# Designing a nanobody against sporulation protein YqfC

The target was sporulation protein YqfC from Blautia, possibly a single domain of it.

Target sequence: MEKRLNWKDNLVKAAGIPEDLAYGQPVVTVTGHRRAVIQNYRGILLYTSEKLVLRTSHGIVTVCGKDLQILSYCGDEMEITGWIGDIHLG

Starting nanobody, numbered sequentially rather than by an antibody scheme: QVQLQESGGGLVQAGGSLRLSCAASGRTSILLRMGWFRQAPGKEREFVAAVFWGGGNTYNADSVKGRFTISRDNAKNTVSLQMNSLKPEDTAVYYCAAERLGSRGDEGPDYWGQGTQVTVSS

Computed backbone of the complex, before any changes:
Amino acid sequence: MEKRLNWKDNLVKAAGIPEDLAYGQPVVTVTGHRRAVIQNYRGILLYTSEKLVLRTSHGIVTVCGKDLQILSYCGDEMEITGWIGDIHLG
Amino acid sequence: QVQLQESGGGLVQAGGSLRLSCAASGRTSILLRMGWFRQAPGKEREFVAAVFWGGGNTYNADSVKGRFTISRDNAKNTVSLQMNSLKPEDTAVYYCAAERLGSRGDEGPDYWGQGTQVTVSS
């Protein structure tokens, strides 16, 4: 079903990695412990300040840390910040 | 199902303040975020402010930045919108909205309240 309204006025571009190059696999780009961009996710299964769990077509991506925040998202791309301690690709 | 109920709307003079509240009930464990939209007469419904349920981070539309503050109450299923320095342009029906877990997070709200009228007189 199509939703007519967005939580933000504009799409927010994160990492700039072209979507047409991603063959459906999750792509995680991490800058130090403070920022990650996750591409080709399909849904958000859990989001707390310590854990973010994402469904992908190729398994579950889990981010563990402290003060985790979703800063931006666009299509199937998401930018998160906080302190990132662990990223598990299931 | 999730049900949303707004309260706190009313009439206020320009420069004044008003606090809206929204209580969520039902299967609230599935919520990703909650927030507020508004619709002025003759205009399209527009985003006002939101808070992510898990991370607690908030964000506002540019038109209300610095004047409106969204927050979660101590009751985990309630959000509030503190509206300060109100202008006649803020006159609208304000709708509580919520989005559920499982989505990509860019698809917009899944649940809507009935709306509450806010009228700012000059």

All structures and binding effects described here were predicted by computation, and none is an experimental finding.

## CDR3 along the target's strands and N-terminal segment

Trial 1 made the swap Gly105→Leu in CDR3 of the starting nanobody, which served as the first reference. The glycine's backbone had hydrogen-bonded to target Tyr73. The variant ranked lower and was set aside. It could not be placed on the target with confidence, so its contacts offered no explanation. Leucine adds bulk and restricts the backbone, and either might have disturbed the loop in this design.

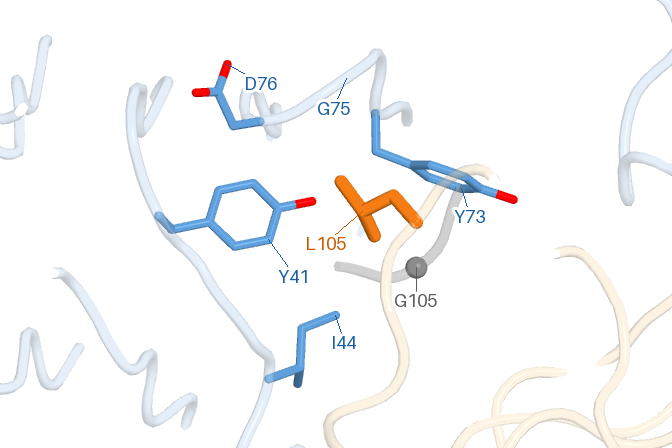
Gly105→Leu overlaid on the reference pose, with the old residue in gray, the new one in orange and target residues, including Tyr41, Ile44 and Tyr73, in blue. Each close-up shows one of several predicted models, with close polar atoms joined by dashes; the text goes by what most predictions agree on, which may be fewer bonds.

Trial 2 combined Ser103→Glu/Pro109→Arg, both in CDR3. Ser103 had shared a backbone-to-backbone hydrogen bond with target Ile44, and Pro109 had rested against target Trp7. The predicted effect was negative, and no reliable pose emerged. Glutamate can in principle make the same backbone bond as serine, but two long, charged side chains may have suited this loop poorly, especially with the rigid proline ring gone. Their separate effects were unknown.

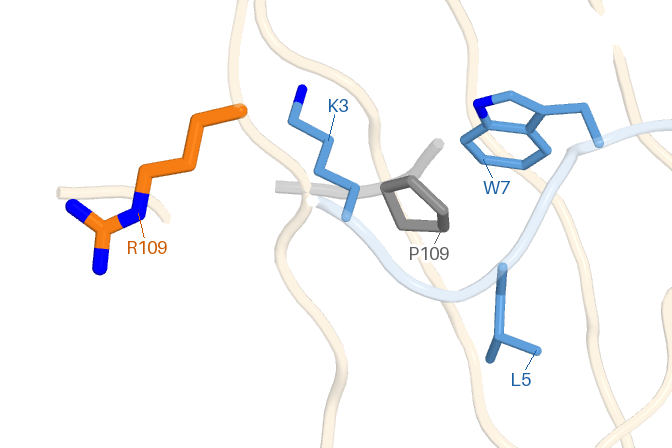
Pro109→Arg overlaid on the reference pose, near target Lys3, Leu5 and Trp7.

In trial 3, CDR3 received Leu101→Gly/Glu107→Arg. Leu101 had lain against target Ile44 and Leu46, while Glu107 had formed a salt bridge with target Lys3. This was a poorer predicted binder, with an uncertain placement. Removing a hydrophobic side chain and reversing a charge beside a lysine were both plausible costs, and the trial could not tell them apart.

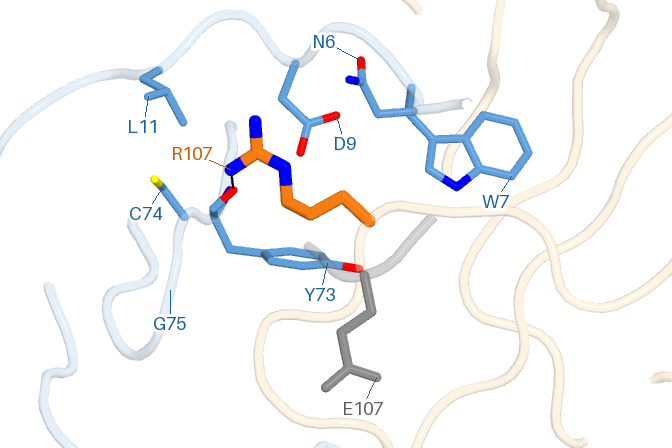
Glu107→Arg with target residues including Trp7, Asp9 and Tyr73.

## CDR1, CDR2 and CDR3 around target Tyr47 and Tyr73

Trial 4 introduced Gly55→Ser/Gly108→Ser. Gly55 in CDR2 had only grazed target Tyr47, Leu68 and Gln69, and Gly108 in CDR3 had been similarly peripheral to target Lys3, Leu5 and Trp7. The variant ranked about the same, so the reference stayed.

Ser55 lay against target Tyr47 and Thr48 and paired its backbone with that of Tyr47, while Ser108 hydrogen-bonded to the backbone of target Leu5. Binder Tyr59 gained a bond to the backbone of target Trp7, and binder Asn57 traded the backbone of target Ile70 for that of Leu68. However, binder Gly54 lost its bond to target Ser49, and binder Leu101 left target Ile44. The gains and losses may have roughly cancelled.

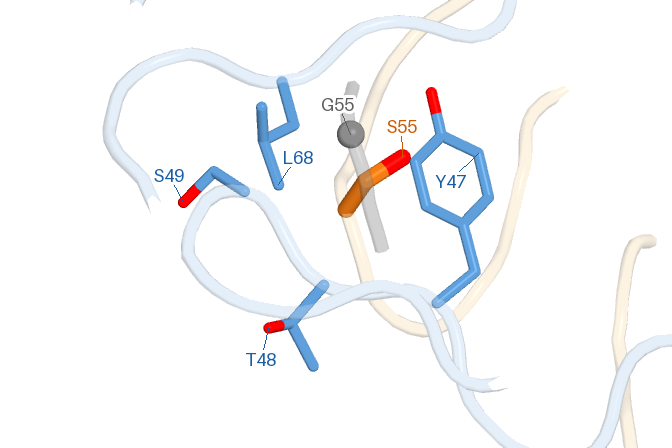
Gly55→Ser beside target Tyr47, Thr48, Ser49 and Leu68.

Trial 5 paired Arg33→Tyr/Gly55→Leu. Arg33 in CDR1 had contacted target Trp7 and Tyr73 and hydrogen-bonded to the latter, whereas Gly55 had made only glancing contact around target Tyr47. The design ranked far worse and had no dependable pose. A rigid ring might not have reproduced the arginine's reach, and leucine might have fitted poorly in CDR2, but this pair alone could implicate neither.

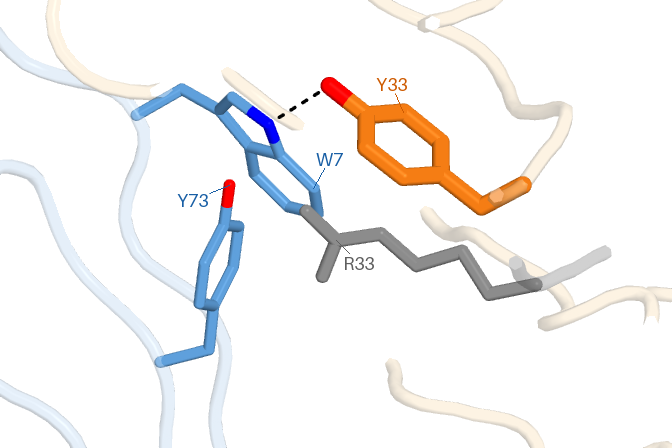
Arg33→Tyr with target Trp7 and Tyr73.

Trial 6 tested Phe52→Leu in CDR2, where the phenyl ring had sat against target Tyr47 and Ile70. The swap was predicted to be harmful. The binding geometry was unresolved, but since leucine is also hydrophobic, the result suggested that the ring's size or flat face mattered.

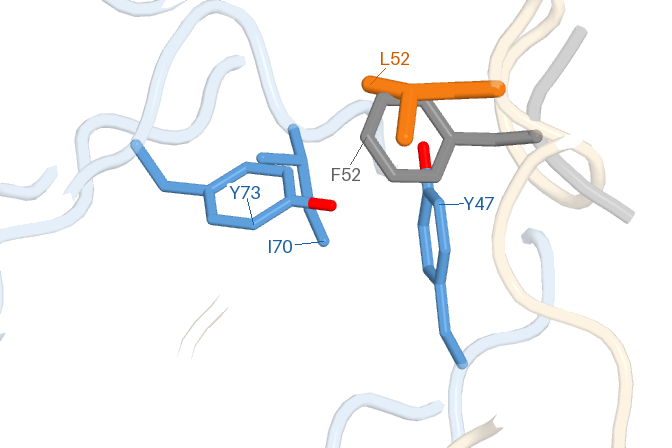
Phe52→Leu near target Tyr47, Ile70 and Tyr73.

Trial 7, Arg33→Lys/Gly105→Pro, changed residues that had each hydrogen-bonded to target Tyr73, with Arg33 also touching target Trp7. The variant ranked below the reference and gave no trustworthy contacts. Lysine keeps the positive charge but lacks arginine's flat guanidinium group, and proline constrains the backbone and removes its amide hydrogen. Either could have weakened the fit around the tyrosine.

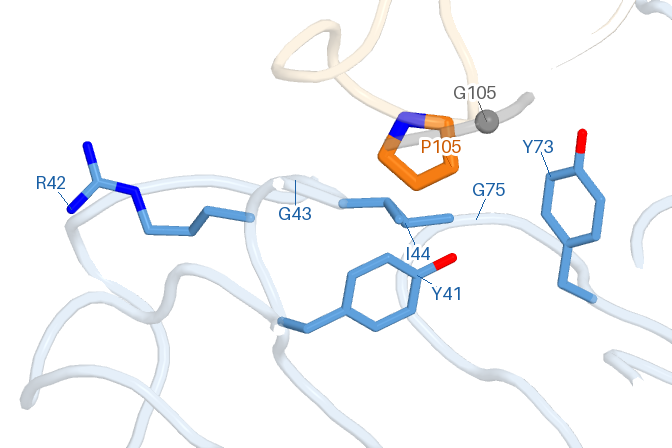
Gly105→Pro among target residues including Tyr41, Ile44 and Tyr73.

Trial 8 made the single swap Leu101→Met at the CDR3 contact with target Ile44 and Leu46. Its predicted effect was negative. With the pose uncertain, one could only infer that a flexible, unbranched side chain supported this contact, or the loop itself, less well than leucine.

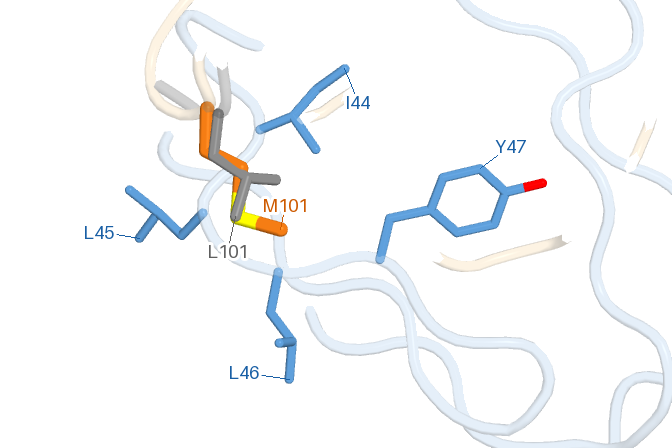
Leu101→Met beside target Ile44, Leu45, Leu46 and Tyr47.

Trial 9 applied Arg33→Tyr alone, replacing the CDR1 side chain that had spanned target Trp7 and Tyr73. The result was a far poorer predicted binder with no reliable placement. This swap was therefore enough for a large loss without the Leu55 of trial 5. Arginine can lie against aromatic rings while donating hydrogen bonds from its tip, and tyrosine probably could not do both in the same space.

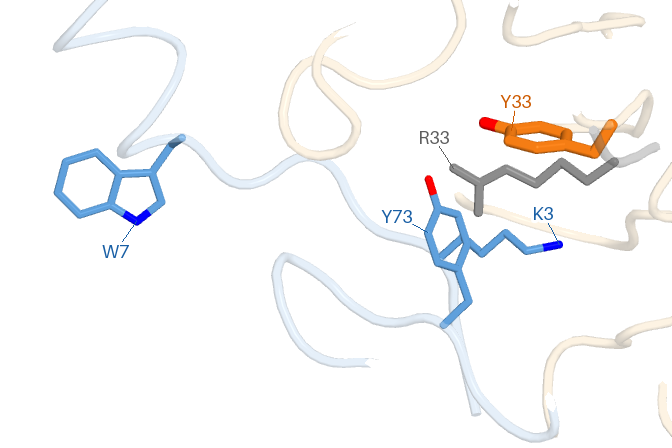
Arg33→Tyr with target Lys3, Trp7 and Tyr73.

Trial 10 brought together Asn57→Arg/Leu101→Ile. Asn57 in CDR2 had touched target Gln69 and hydrogen-bonded to target Tyr47 and the backbone of Ile70; binder Leu101 had covered target Ile44 and Leu46. The pair ranked worse, and its contacts could not be established. Arginine may have been too long for the amide's partners, or isoleucine's branching next to the backbone may have strained CDR3.

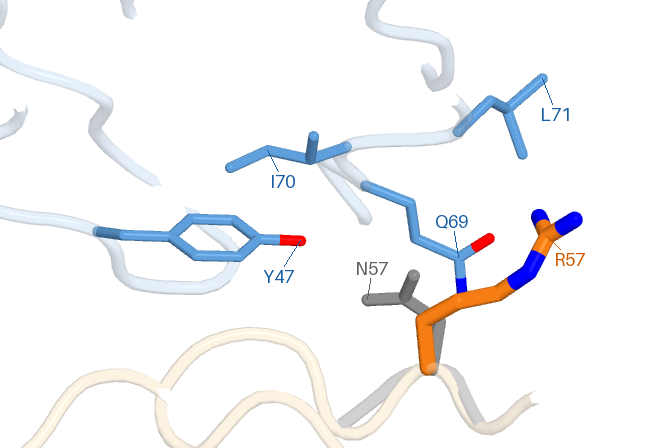
Asn57→Arg overlaid on the reference pose, near target Tyr47, Gln69 and Ile70.

## The surroundings of target Trp7

Trial 11 made Gly35→Leu/Pro109→Trp. Gly35 in CDR1 had only brushed target Trp7, against which Pro109 of CDR3 had packed. The predicted effect was strongly negative, and the complex had no well-defined arrangement. In the reference, binder Phe37, Phe47, Ala50 and Ala97 also surrounded that tryptophan, so one or both larger side chains may have filled the space it needed.

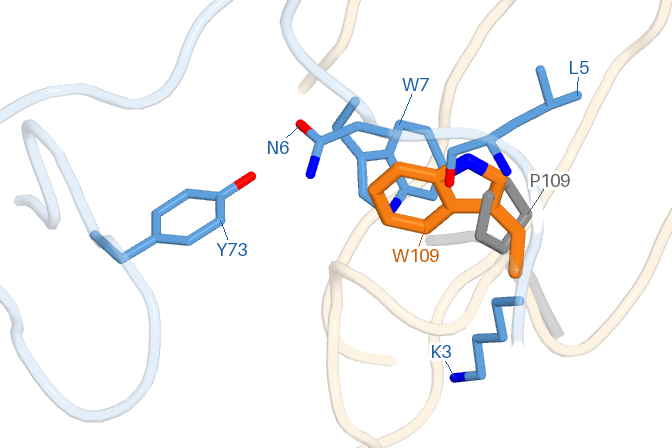
Pro109→Trp overlaid on the reference pose, near target Leu5, Trp7 and Tyr73.

Trial 12 replaced two CDR3 glycines through Gly105→Ile/Gly108→Trp. The first had bonded through its backbone to target Tyr73, and the second had lightly touched target Lys3, Leu5 and Trp7. The variant ranked lower, leaving the starting design as the reference. No credible pose was available to explain this, although crowding or lost loop flexibility could have contributed.

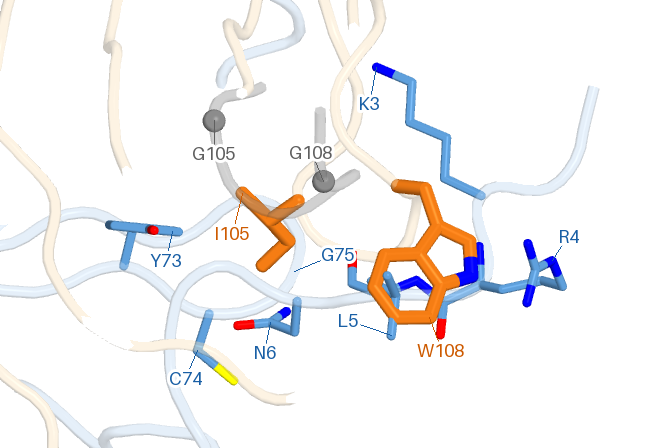
Gly105→Ile/Gly108→Trp overlaid on the reference pose, with target residues including Lys3, Leu5 and Tyr73.

## The Tyr47 edge and the neighbouring hydrophobic patch

Trial 13 combined Gly55→Asn/Gly105→Leu. Gly55 had skimmed target Tyr47, Leu68 and Gln69, and Gly105 had offered its backbone to target Tyr73. This design ranked far higher and became the reference, with both swaps carried forward.

Asn55 hydrogen-bonded to target Tyr47 and lay along Tyr47, Thr48 and Ser49. Leu105 settled against a hydrophobic patch of target Ile44, Ile70, Tyr73 and Met78, and its backbone bonded to target Tyr41. These gains apparently outweighed the hydrogen bonds lost from binder Gly54, Asn57 and Arg104 to target Ser49, Ile70 and Tyr41, respectively.

Leu105 alone had ranked lower in trial 1, so adding Asn55 reversed that outcome. Perhaps a better-anchored CDR2 let the leucine reach the patch. Asn55 was never tested without Leu105, which left the leucine's own contribution unknown.

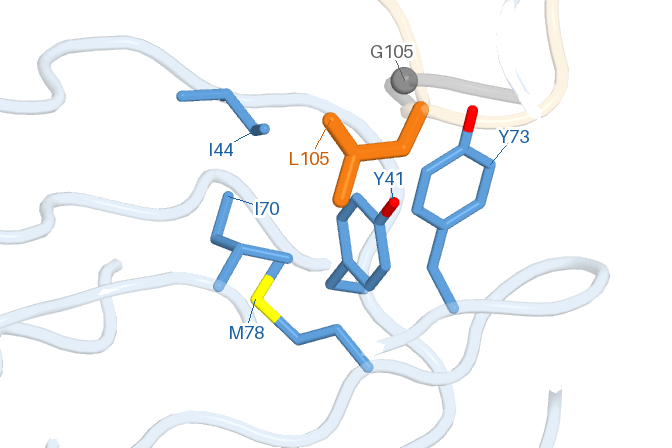
Gly105→Leu with target Tyr41, Ile44, Ile70, Tyr73 and Met78.

Trial 14 lengthened a CDR2 side chain with Asn57→Gln. In the new reference, Asn57 had simply rested against target Gln69. The swap was predicted to be helpful and was kept. Gln57 hydrogen-bonded to target Tyr47 and the backbone of Ile70, as Asn57 had in the starting design. The extra methylene probably brought the neutral amide back within reach of these partners.

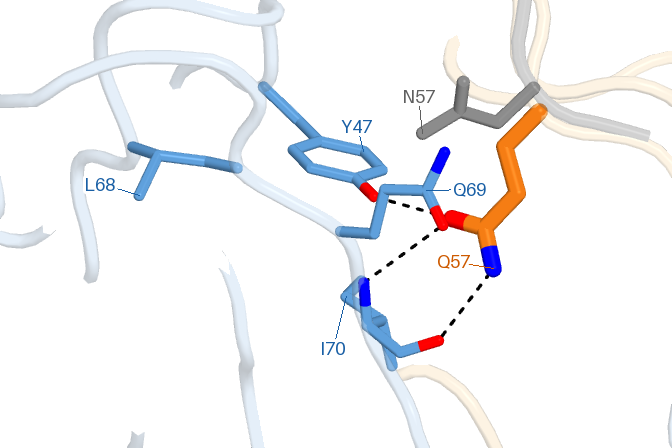
Asn57→Gln near target Tyr47, Leu68, Gln69 and Ile70.

## Side chains facing target Trp7 and Tyr47

Trial 15 reversed a CDR3 charge with Glu99→Arg. The glutamate had both packed against and hydrogen-bonded to target Trp7. The variant was a poorer predicted binder and was dropped. Arg99 found no lasting contact with the target, and the pose shifted: binder Arg33 lost its packing on target Trp7, and binder Phe37 came away from target Asn6 and Trp7. A long, positive side chain probably disrupted the tryptophan's site, perhaps partly by repelling Arg33.

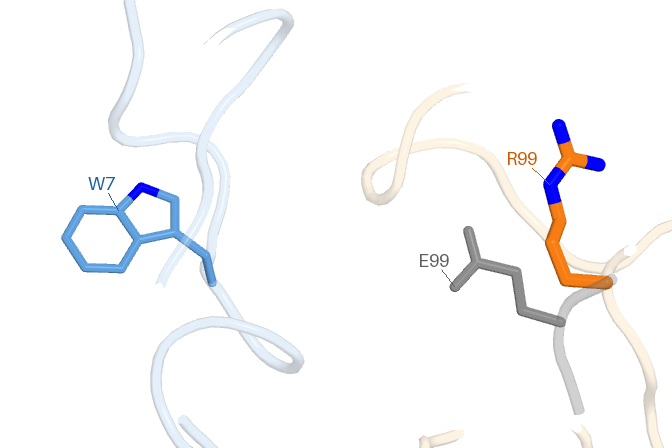
Glu99→Arg beside target Trp7.

Trial 16 repeated Phe52→Leu on the current reference, where the ring had still contacted target Tyr47 and Ile70. It ranked far lower, with no convincing pose. Leucine had now fallen short in two backgrounds, which strengthened the inference that this site preferred a broad aromatic surface.

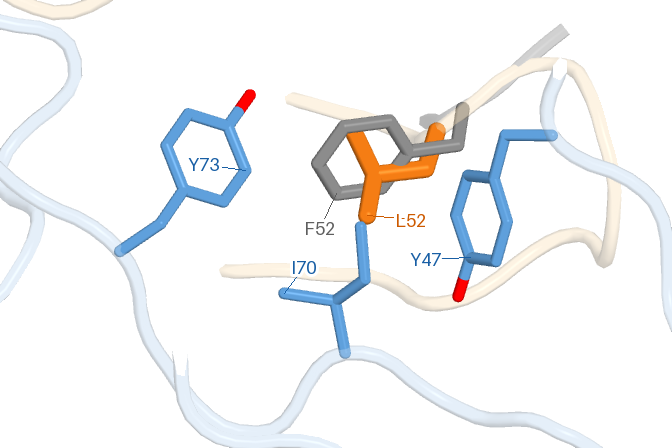
Phe52→Leu with target Tyr47, Ile70 and Tyr73.

Trial 17 tested Asn55→Leu. In the reference, Asn55 had lain along target Tyr47, Thr48 and Ser49, hydrogen-bonding to Tyr47 and the backbone of target Leu68. The swap was predicted to be very harmful, and Asn55 stayed. No new contacts could be assigned. Because leucine is close to asparagine in size but has no polar group, the lost hydrogen bonds were the likely cause.

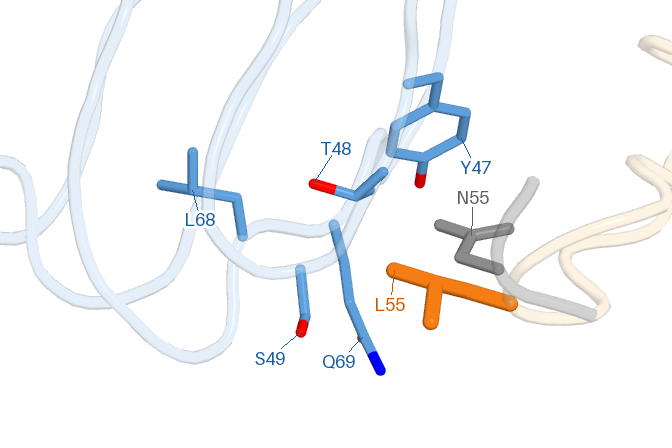
Asn55→Leu near target Tyr47, Thr48, Ser49 and Leu68.

Trial 18 made Asn55→His/Glu99→Asp. Asn55 had hydrogen-bonded to target Tyr47 and the Leu68 backbone, and Glu99 had bonded to and packed against target Trp7. The design ranked better, and both swaps were kept.

His55 preserved the asparagine's contacts and added a backbone-to-backbone bond with target Tyr47, consistent with a ring that can both pack and hydrogen-bond. The shorter Asp99 still touched target Trp7 but no longer bonded to it, while the backbone of binder Glu107 gained a bond to that residue. Binder Leu32 and Ala97 lost their packing on target Tyr47 and Trp7, respectively, and binder Asn60 lost a backbone bond to target Asn10. The improvement could not be assigned to either swap alone.

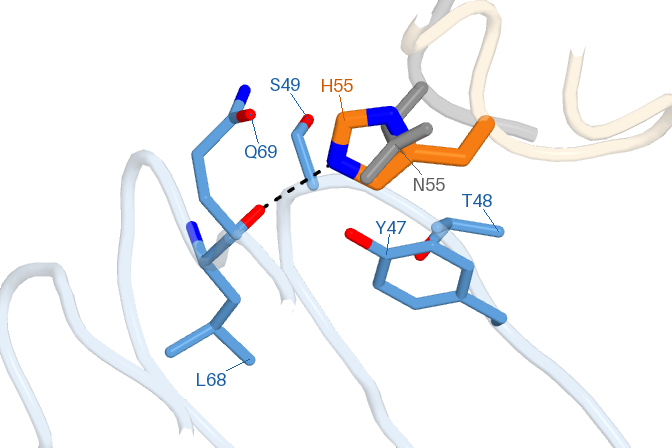
Asn55→His near target Tyr47, Thr48, Ser49 and Leu68.

## The whole interface

The best design came from trial 18 and carried Gly55→His/Asn57→Gln/Glu99→Asp/Gly105→Leu. It ranked far better than the start, and its interface was predicted with confidence.

Final sequence: QVQLQESGGGLVQAGGSLRLSCAASGRTSILLRMGWFRQAPGKEREFVAAVFWGHGQTYNADSVKGRFTISRDNAKNTVSLQMNSLKPEDTAVYYCAADRLGSRLDEGPDYWGQGTQVTVSS

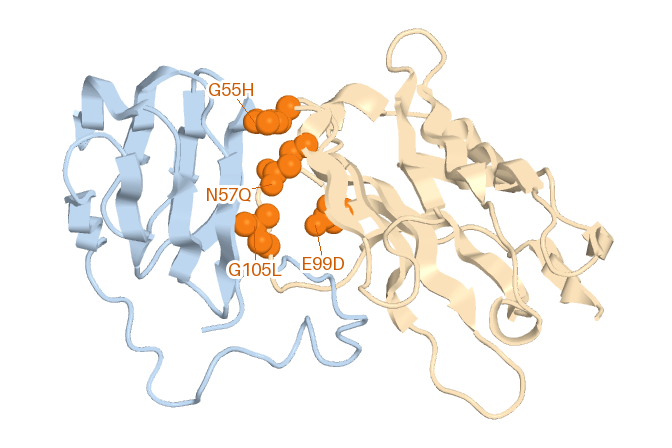
The final complex, with the target in pale blue, the binder in pale orange and the side chains that differ from the start as orange spheres.

Around target Tyr47, the predictions favored an aromatic ring at binder position 52 and hydrogen-bonding side chains nearby: histidine or asparagine at 55, and glutamine at 57 to reach the target backbone. In CDR3, the favored design paired the backbones of Gly102 and Ser103 with target Ile44 and placed Leu105 on target Ile44, Ile70, Tyr73 and Met78. That leucine was part of a gain only when position 55 held asparagine or histidine.

Around target Trp7, the predictions favored arginine at binder position 33, which also bonded to target Tyr73, and an acidic residue at 99, in a site lined by binder Phe37, Phe47, Ala50 and Pro109. They disfavored tyrosine at 33, leucine at 52 or 55, arginine at 99 and, in the starting design, methionine at 101. Paired swaps also argued, less directly, against crowding the target's tryptophan with bulky side chains at binder positions 35 and 109.